The target was an Hpt domain-containing protein from Sphingobacteriaceae.

Target sequence: MSDDNNAPKIDIDLSYLSDVANGSTEFIIDMIDIFIDQTPLYVKQLGLAIQEKNWKTVADISHKIKPTLAFMGVIKARDDMEEIESNARSLENLDEIQSKFNDLEIICNHLFVRLQQLKKELQTKL

Starting nanobody sequence: QVQLVESGGGLVQAGGSLRLSCAASGRTSDIQIVGWFRQAPGKEREIVGAIIWDFPVPYYADSVRGRVTISRDYAQNTVYLQMNSLKPEDTAVYYCAATDDDDFKKALSAKGYDYWGQGTQVTVSS

Predicted structure:
């Protein structure tokens, strides 16, 4: 269903990935594989750190995941991680972190589906 | 502040191999992207490759693709450039660079980096 991948609150722009790849299908597939393999672990660890109110760990994980989110074109999620990182390091606006994390989970779930579809399409062109 | 120190350069015959090291110190938790650059005599500094620090997807310039590998050692805060099948045209000063910016497109050019090592000479004889 096209609506599952085009939810009004989810903006996934894969043009950034295409621009960096500059026609290298193998590079795009490698990026997708690494993202799908590693990102769920970071998201799980971030969720646990927030639940435990371990703000140093929250900041560290948010810092680590930002370039990956930016690279995959999920700019809102990348910006949310920058705010979480800043808030956790300064111990300010901590009450905003849970809702931004919930948004991250939603966009990552949609992104996983979209990236699996893209990978399948790219593999038929090899 | 981040300090970078390259090592491992030297004289090697064509067809040989070298491994360059880039040891990072200081505020290394700020590093998002590390790049390797080279500058041949009379030429502009050019990218060899780049890696996201916490998401190890290497990018390689076309001129070296298939002959180099970038890797990292988190415990030692070190990034490596393994170079194989070296050619006389690979003769250059090799630099590592780092940035706290997560924009990988900027990291494909030298102006996207804030911190630079002093360089290490690689000379490939015929």
């Amino acid at each position: 269903m096209s609506d599952d991948n085009n939810a009004p609150k989810i903006d996934i722009d894969l043009s950034y990935l295409s621009d960096v790849a500059n026609g290298s299908t193998e590079f795009i597939i490698d990026m997708i594989d690494i993202f799908i393999d590693q990102t769920p672990l970071y998201v799980k660890q971030l969720g646990l750190a927030i639940q435990e109110k371990n703000w140093k760990t929250v900041a560290d994980i948010s810092h680590k995941i930002k370039p990956t989110l930016a690279f995959m074109g999920v700019i809102k999620a990348r910006d949310d991680m920058e705010e979480i990182e800043s808030n956790a390091r300064s111990l300010e606006n901590l009450d905003e972190i849970q809702s931004k994390f919930n948004d991250l989970e939603i966009i990552c779930n949609h992104l996983f589906v979209r990236l699996q579809q893209l990978k399948k399409e790219l593999q038929t062109k090899l | 502040q981040v300090q970078l120190v390259e090592s491992g350069g030297g004289l090697v015959q064509a067809g040989g191999s070298l491994r360059l090291s880039c040891a990072a110190s200081g505020r290394t938790s700020d590093i998002q992207i590390v790049g390797w650059f080279r500058q041949a005599p009379g030429k502009e500094r050019e990218i060899v490759g780049a890696i996201i620090w916490d998401f190890p997807v290497p990018y390689y310039a076309d001129s070296v693709r298939g002959r180099v590998t970038i890797s990292r050692d988190y415990a030692q805060n070190t990034v490596y450039l393994q170079m194989n099948s070296l050619k006389p045209e690979d003769t250059a000063v090799y630099y590592c660079a780092a940035t706290d910016d997560d924009d990988f497109k900027k990291a494909l050019s030298a102006k996207g980096y804030d911190y630079w090592g002093q360089g290490t000479q690689v000379t490939v004889s015929s």

All structures and effects on binding described here were computed predictions, not measurements.

## Candidate 1

Carrying Q32->N/K105->L, the binder was predicted to attach less firmly than the starting design. The mutations shortened an amide side chain in CDR1 and removed a positive charge from CDR3. Neither design could be placed reliably on the target, so contacts offered no explanation. The starting design remained the template for further mutations.

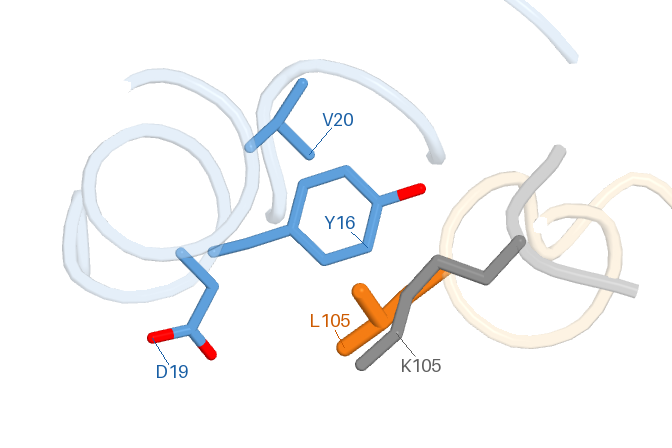
Binder mutation K105->L near target Y16, D19 and V20, with the old side chain gray, the new one orange and target residues blue. In every panel, a dashed line is a polar contact in that particular model; the text counts only contacts that most of the models share.

## Candidate 2

As long as Q32->L/D103->F was included, the binder was expected to outbind the template. A defined complex emerged, with binder L32 against target H63 and P67, and binder F103 against target A70 and R78. Nonpolar side chains plausibly suited these rings and carbon surfaces, although neither mutation was tested alone. This candidate became the template.

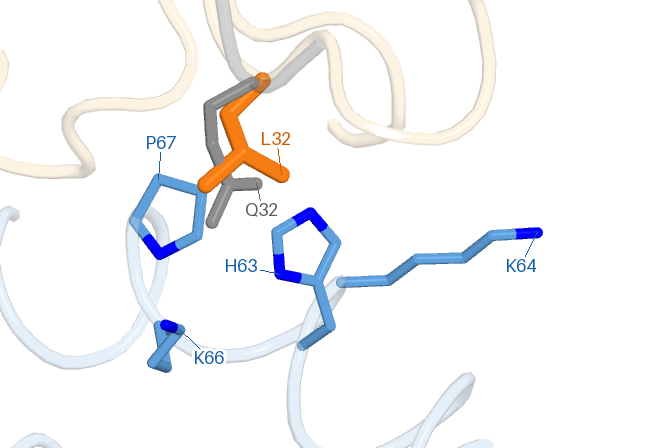
Binder mutation Q32->L beside target H63, K64, K66 and P67.

## Candidate 3

For L32->N/V57->M, the model expected binding to fall sharply. In the template, binder L32 had covered target H63 and P67, while V57 in CDR2 had nestled among target F27, D30, M31 and I34. Asparagine may have been too polar, or methionine too long, but no dependable complex remained to inspect.

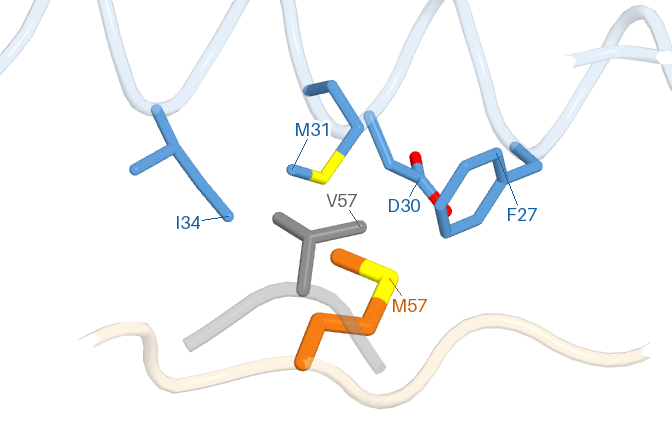
Binder mutation V57->M among target F27, D30, M31 and I34.

## Candidate 4

The F55->N/K105->I variant was predicted to be less able to bind, and its placement was uncertain. Binder F55 in CDR2 had rested on target M31, I34, F35 and T68. Binder K105 had formed a salt bridge with target D19, besides packing and a backbone hydrogen bond with target Y16. Losing either the aromatic ring or the charge pair could have explained the decline.

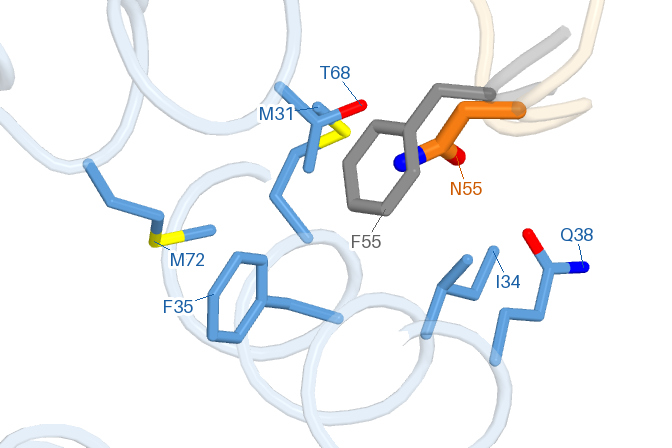
Binder mutation F55->N near target M31, I34, F35 and T68.

## Candidate 5

As a result of L32->P/Y59->F, computed affinity decreased, and the binder had no settled position. Proline restricts the backbone and offers less reach than leucine, which had touched target H63 and P67. Binder Y59 in CDR2, previously against target V20, lost its hydroxyl. Either change might have been responsible, and neither was kept.

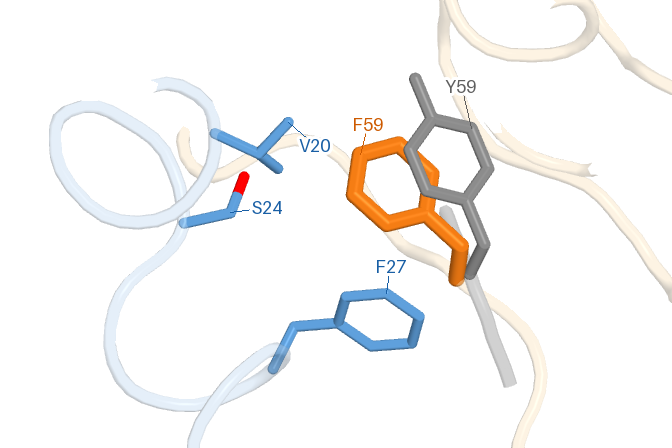
Binder mutation Y59->F near target V20, S24 and F27.

## Candidate 6

Carrying D100->R/S109->E in CDR3, the binder was predicted to attach far more firmly, and it became the template. Neither original residue had made a consistent target contact. Afterwards, R100 only grazed target H63, and E109 still had no steady partner.

The added contacts lay in CDR2: binder D54 gained a hydrogen bond and packing with target Y42, and binder P56 met target I34. Contacts at the mutated positions did not explain so large a gain, which suggested an indirect effect through loop shape or charge distribution.

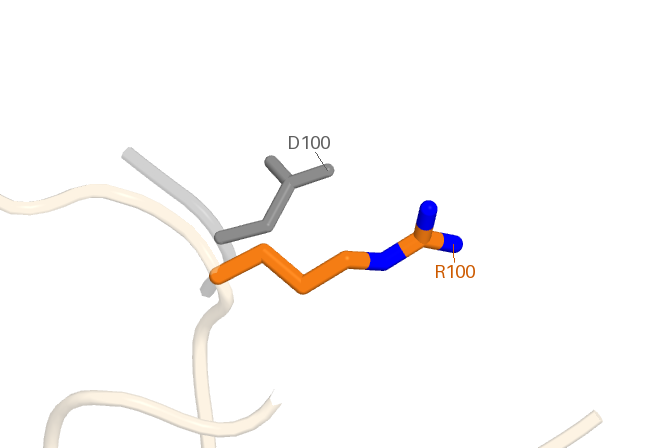
Binder mutation D100->R, with no target residue near enough to be drawn.

## Candidate 7

With F103->D/K111->E included, the binder was expected to underperform the template. Binder position 103 traded packing against target A70 and R78 for a hydrogen bond to target Y16. Position 111, also in CDR3, reversed its charge without a regular target contact before or after. Elsewhere, binder P56 left target I34, and binder D102 lost its salt bridge to target K66. These losses may have mattered, but could not be assigned to either mutation.

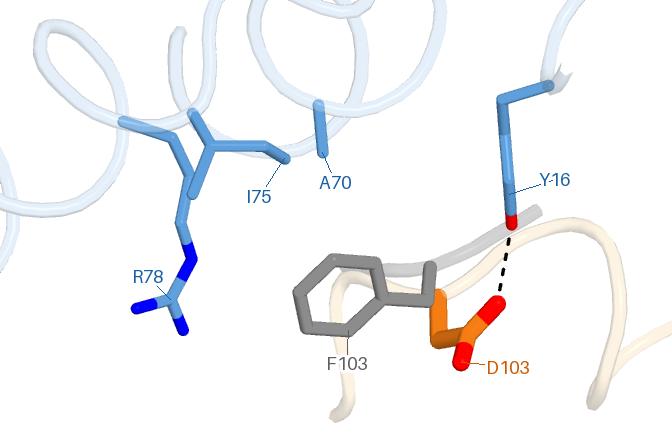
Binder mutation F103->D near target Y16, A70, I75 and R78.

## Candidate 8

For D30->Y/V57->W, the model expected a steep fall in binding and found no convincing arrangement. Binder D30 in CDR1 had made a backbone hydrogen bond to target H63, which tyrosine could in principle retain. Tryptophan, however, is much bulkier than the valine that had fitted against target F27, D30, M31 and I34. Crowding was therefore a plausible, unproven cause.

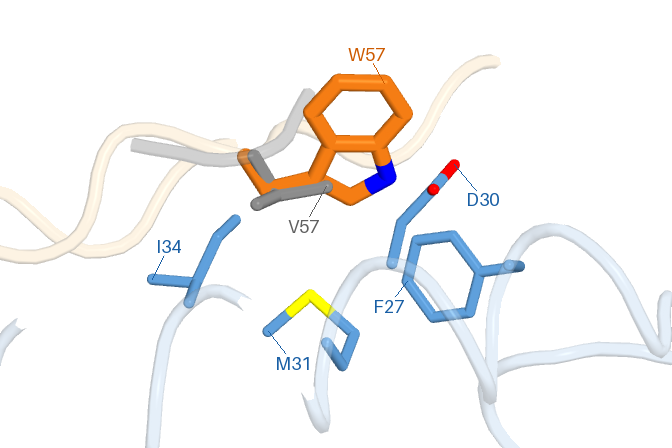
Binder mutation V57->W among target F27, D30, M31 and I34.

## Candidate 9

The F55->L/F104->Y variant was modelled as much less able to bind. Binder F55 had reached target I34, Q38, Y42, I65 and T68, whereas leucine met M31, I34 and T68. In CDR3, F104 had lain against target V20, F27 and F71, with a backbone hydrogen bond to target Y16. Tyrosine touched Y16 and F71 but lacked that bond.

Binder I52 gained target F71, but binder D54 and Y59 lost their packing with target K64 and F27, respectively. One or both phenylalanines apparently fitted better than their replacements.

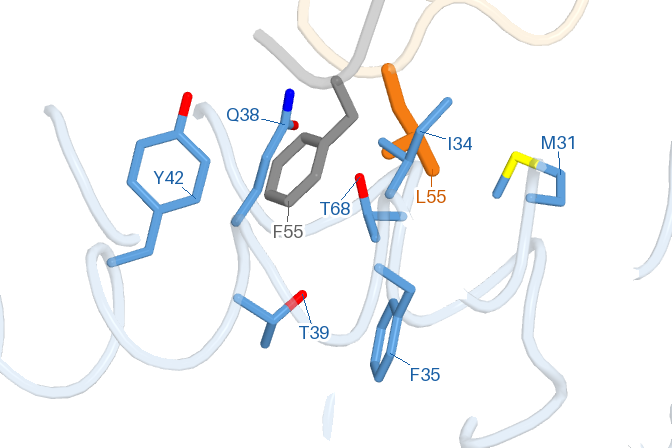
Binder mutation F55->L near target M31, I34, Q38, Y42 and T68.

## Candidate 10

As a result of S29->D/I52->Q, predicted affinity decreased greatly, leaving no trustworthy complex. Binder S29 in CDR1 had only brushed target H63, while I52 in CDR2 had leaned on target P67. A polar amide may have been a poor partner for that proline ring, though the added negative charge at position 29 could also have contributed.

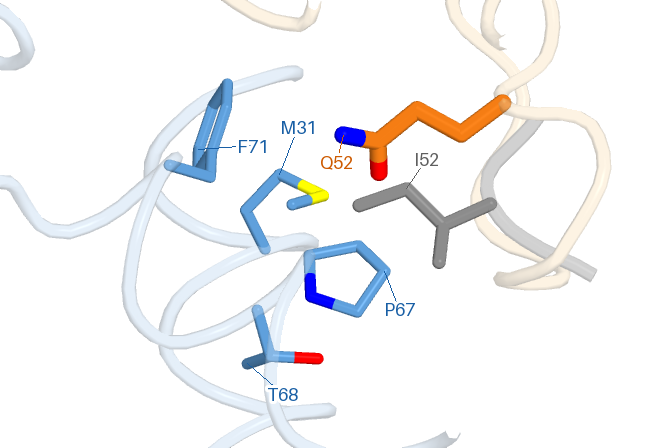
Binder mutation I52->Q near target M31, P67, T68 and F71.

## Candidate 11

Carrying F55->L/D102->E, the binder was predicted to attach far less firmly, with no clear orientation. Binder D102 in CDR3 had packed against target K66 and P67 and formed salt bridges with target K66 and R78, close to the negatively charged target E82. Glutamate kept the charge but added length, possibly misaligning those pairs. Leucine again removed the ring at binder position 55, so the effects could not be separated.

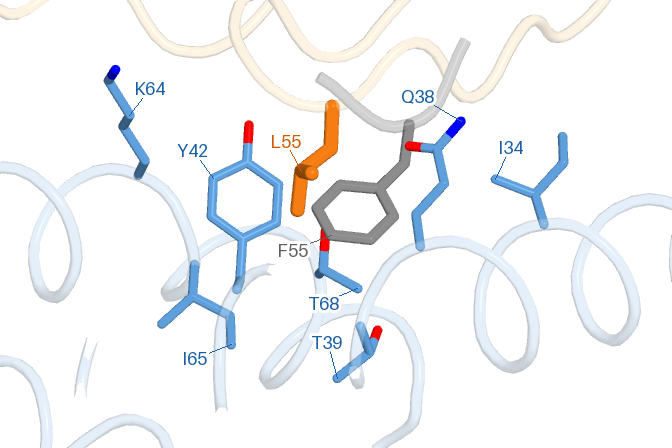
Binder mutation F55->L near target I34, Q38, Y42, I65 and T68.

## Candidate 12

As long as D30->H/F104->Y was included, the binder was expected to fall far short of the template. Its new contacts could not be established. Histidine replaced the binder residue hydrogen-bonded to target H63, and tyrosine added a hydroxyl to the ring that had faced target V20, F27 and F71. This second setback with Y104 suggested that the nonpolar patch disfavored a hydroxyl, although both cases involved another mutation.

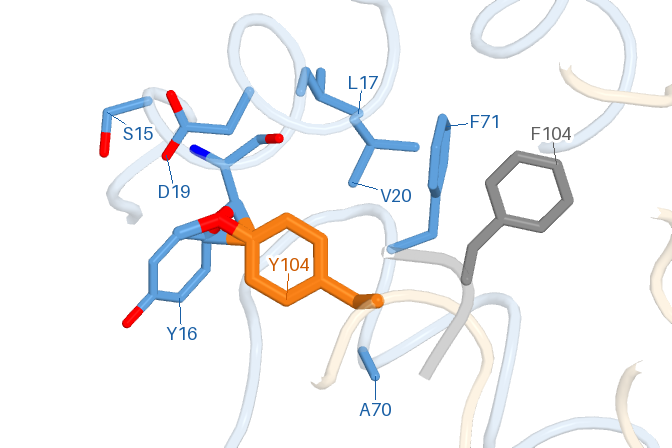
Binder mutation F104->Y near target Y16, V20 and F71.

## Candidate 13

For L32->D/F103->I, the model expected binding to drop heavily and could not settle on a complex. Aspartate put a charge where binder L32 had covered target H63 and P67. Isoleucine put a branched chain where binder F103 had met target A70 and R78. As with asparagine and proline at position 32, loss of leucine's packing was a reasonable suspect.

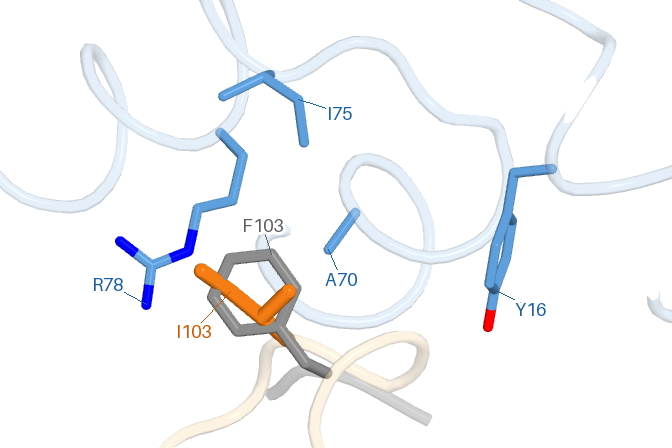
Binder mutation F103->I near target Y16, A70, I75 and R78.

## Candidate 14

The D102->L/F103->L variant was predicted to leave the binder much less able to bind, and its position was unresolved. Leucine could not reproduce the salt bridges from binder D102 to target K66 and R78, and the neighboring mutation removed the ring lying on target A70 and R78. Hydrocarbon alone seemed a poor match for this charged region.

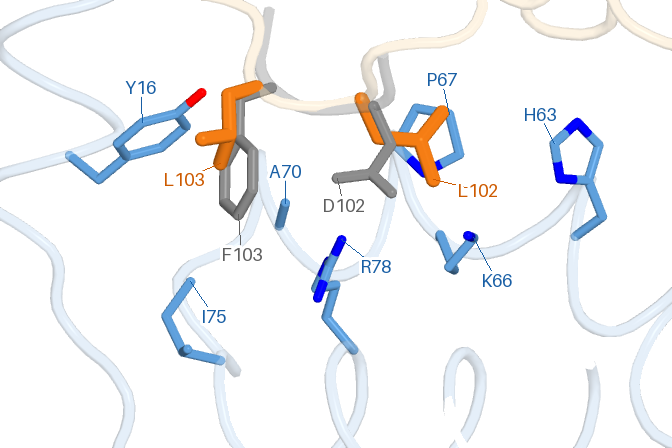
Binder mutations D102->L/F103->L laid onto the template's pose, near target K66, P67, A70 and R78.

## Candidate 15

As a result of L32->Y/L108->K, computed affinity decreased steeply. Binder Y32 still lay on target H63 and P67 and added hydrogen bonds to target H63 and K66. In CDR3, L108 had scarcely reached target V20, whereas lysine hydrogen-bonded to the backbone of target D19.

Elsewhere, binder I52 gained target F71, the backbone hydrogen bond to target H63 shifted from binder D30 to S29, and binder D54 lost its hold on target Y42. New hydrogen bonds must repay the cost of displacing water, and these may also have come at the expense of the overall fit.

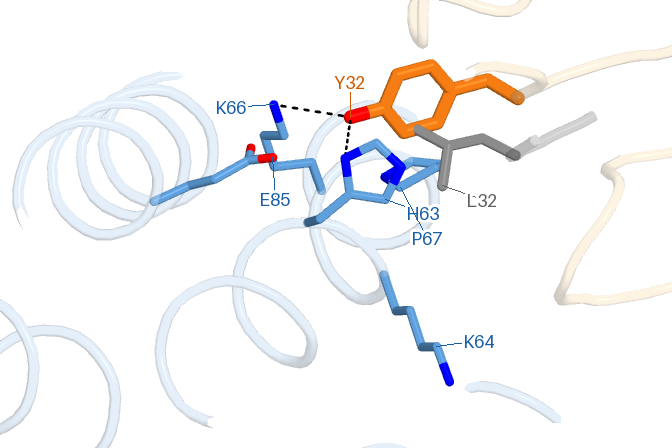
Binder mutation L32->Y beside target H63, K66 and P67.

## Candidate 16

Carrying V57->W/Y59->F, the binder was predicted to attach much less firmly and could not be positioned with confidence. Binder Y59, which had touched target F27, lost only its hydroxyl, while position 57 grew greatly where it had faced target F27, D30, M31 and I34. Every enlargement of V57 had accompanied a large predicted loss, consistent with limited room against this helix.

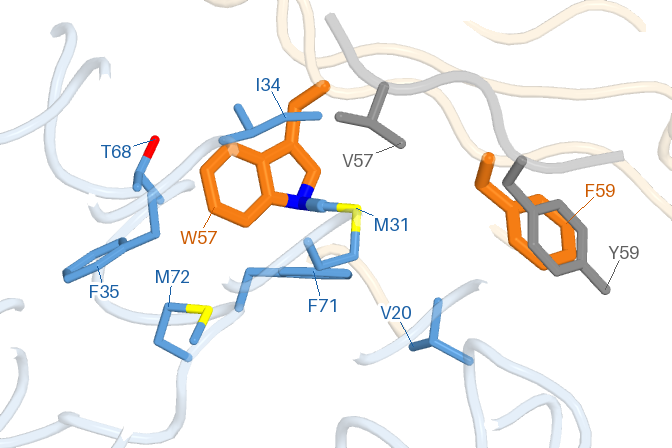
Binder mutations V57->W/Y59->F near target V20, M31, I34 and F71.

## Candidate 17

With F103->D/Y113->S included, the binder was expected to outbind the template, which was still candidate 6, and both mutations were kept. Binder position 103 again exchanged packing against target A70 and R78 for a hydrogen bond to target Y16. Position 113 in CDR3 had no lasting target contact in either form.

Binder D30, I52 and Y59 gained packing with target H63, F71 and V20, respectively. Binder D54 and F104 lost packing with target Y42 and F27, and binder D102 lost its salt bridge to target K66. Candidate 7 had carried F103->D on the same template with the opposite outcome, so the difference lay in the partner mutations, K111->E and Y113->S, presumably acting indirectly.

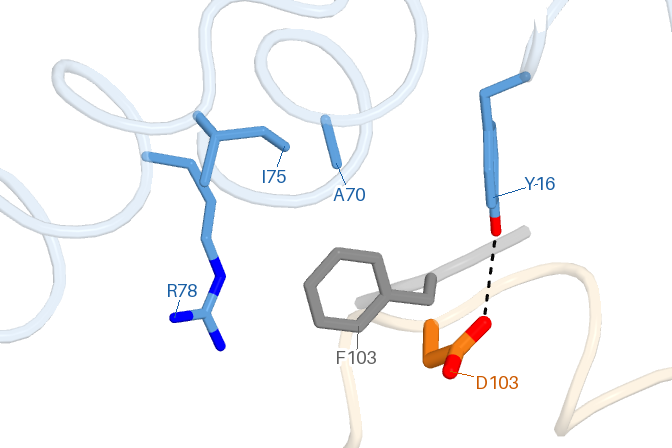
Binder mutation F103->D beside target Y16, A70, I75 and R78.

## The resulting design

Candidate 17 was the best design overall, with a confidently modelled interface and far better predicted binding than the start. Its net mutations were Q32->L/D100->R/S109->E/Y113->S, since position 103 had returned to aspartate.

Final sequence: QVQLVESGGGLVQAGGSLRLSCAASGRTSDILIVGWFRQAPGKEREIVGAIIWDFPVPYYADSVRGRVTISRDYAQNTVYLQMNSLKPEDTAVYYCAATRDDDFKKALEAKGSDYWGQGTQVTVSS

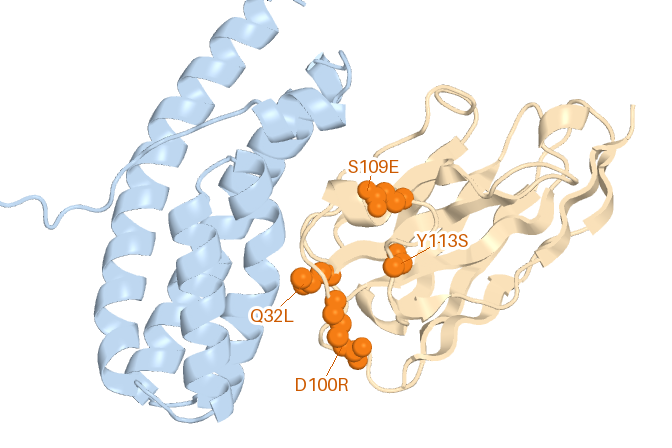
The whole final complex, with the target pale blue, the binder pale orange and side chains that differ from the start as orange spheres.

## What the predictions favored

The predictions favored well-sized nonpolar side chains on the target's helices: binder L32 against target H63, K64 and P67, and binder I52 against target P67 and F71. A compact V57 suited the surface around target M31 and I34. Phenylalanine was favored at binder position 55, among target I34, Y42 and I65, and at 104, against target Y16, V20 and F71.

Polar contacts completed the interface. The binder's short acidic D102 paired with target R78, and its basic K105 with target D19, while binder D30, D54 and D103 hydrogen-bonded to target H63, Y42 and Y16, respectively. Position 103 accepted phenylalanine or aspartate, depending on context. Binder R100, E109 and S113 accompanied gains despite little or no direct contact.

Because mutations came in pairs, individual preferences remained inferences. Within that limit, the predictions argued against enlarging binder V57, replacing L32 or F55, making I52 or F104 more polar, lengthening D102, or removing the charge from D102 or K105.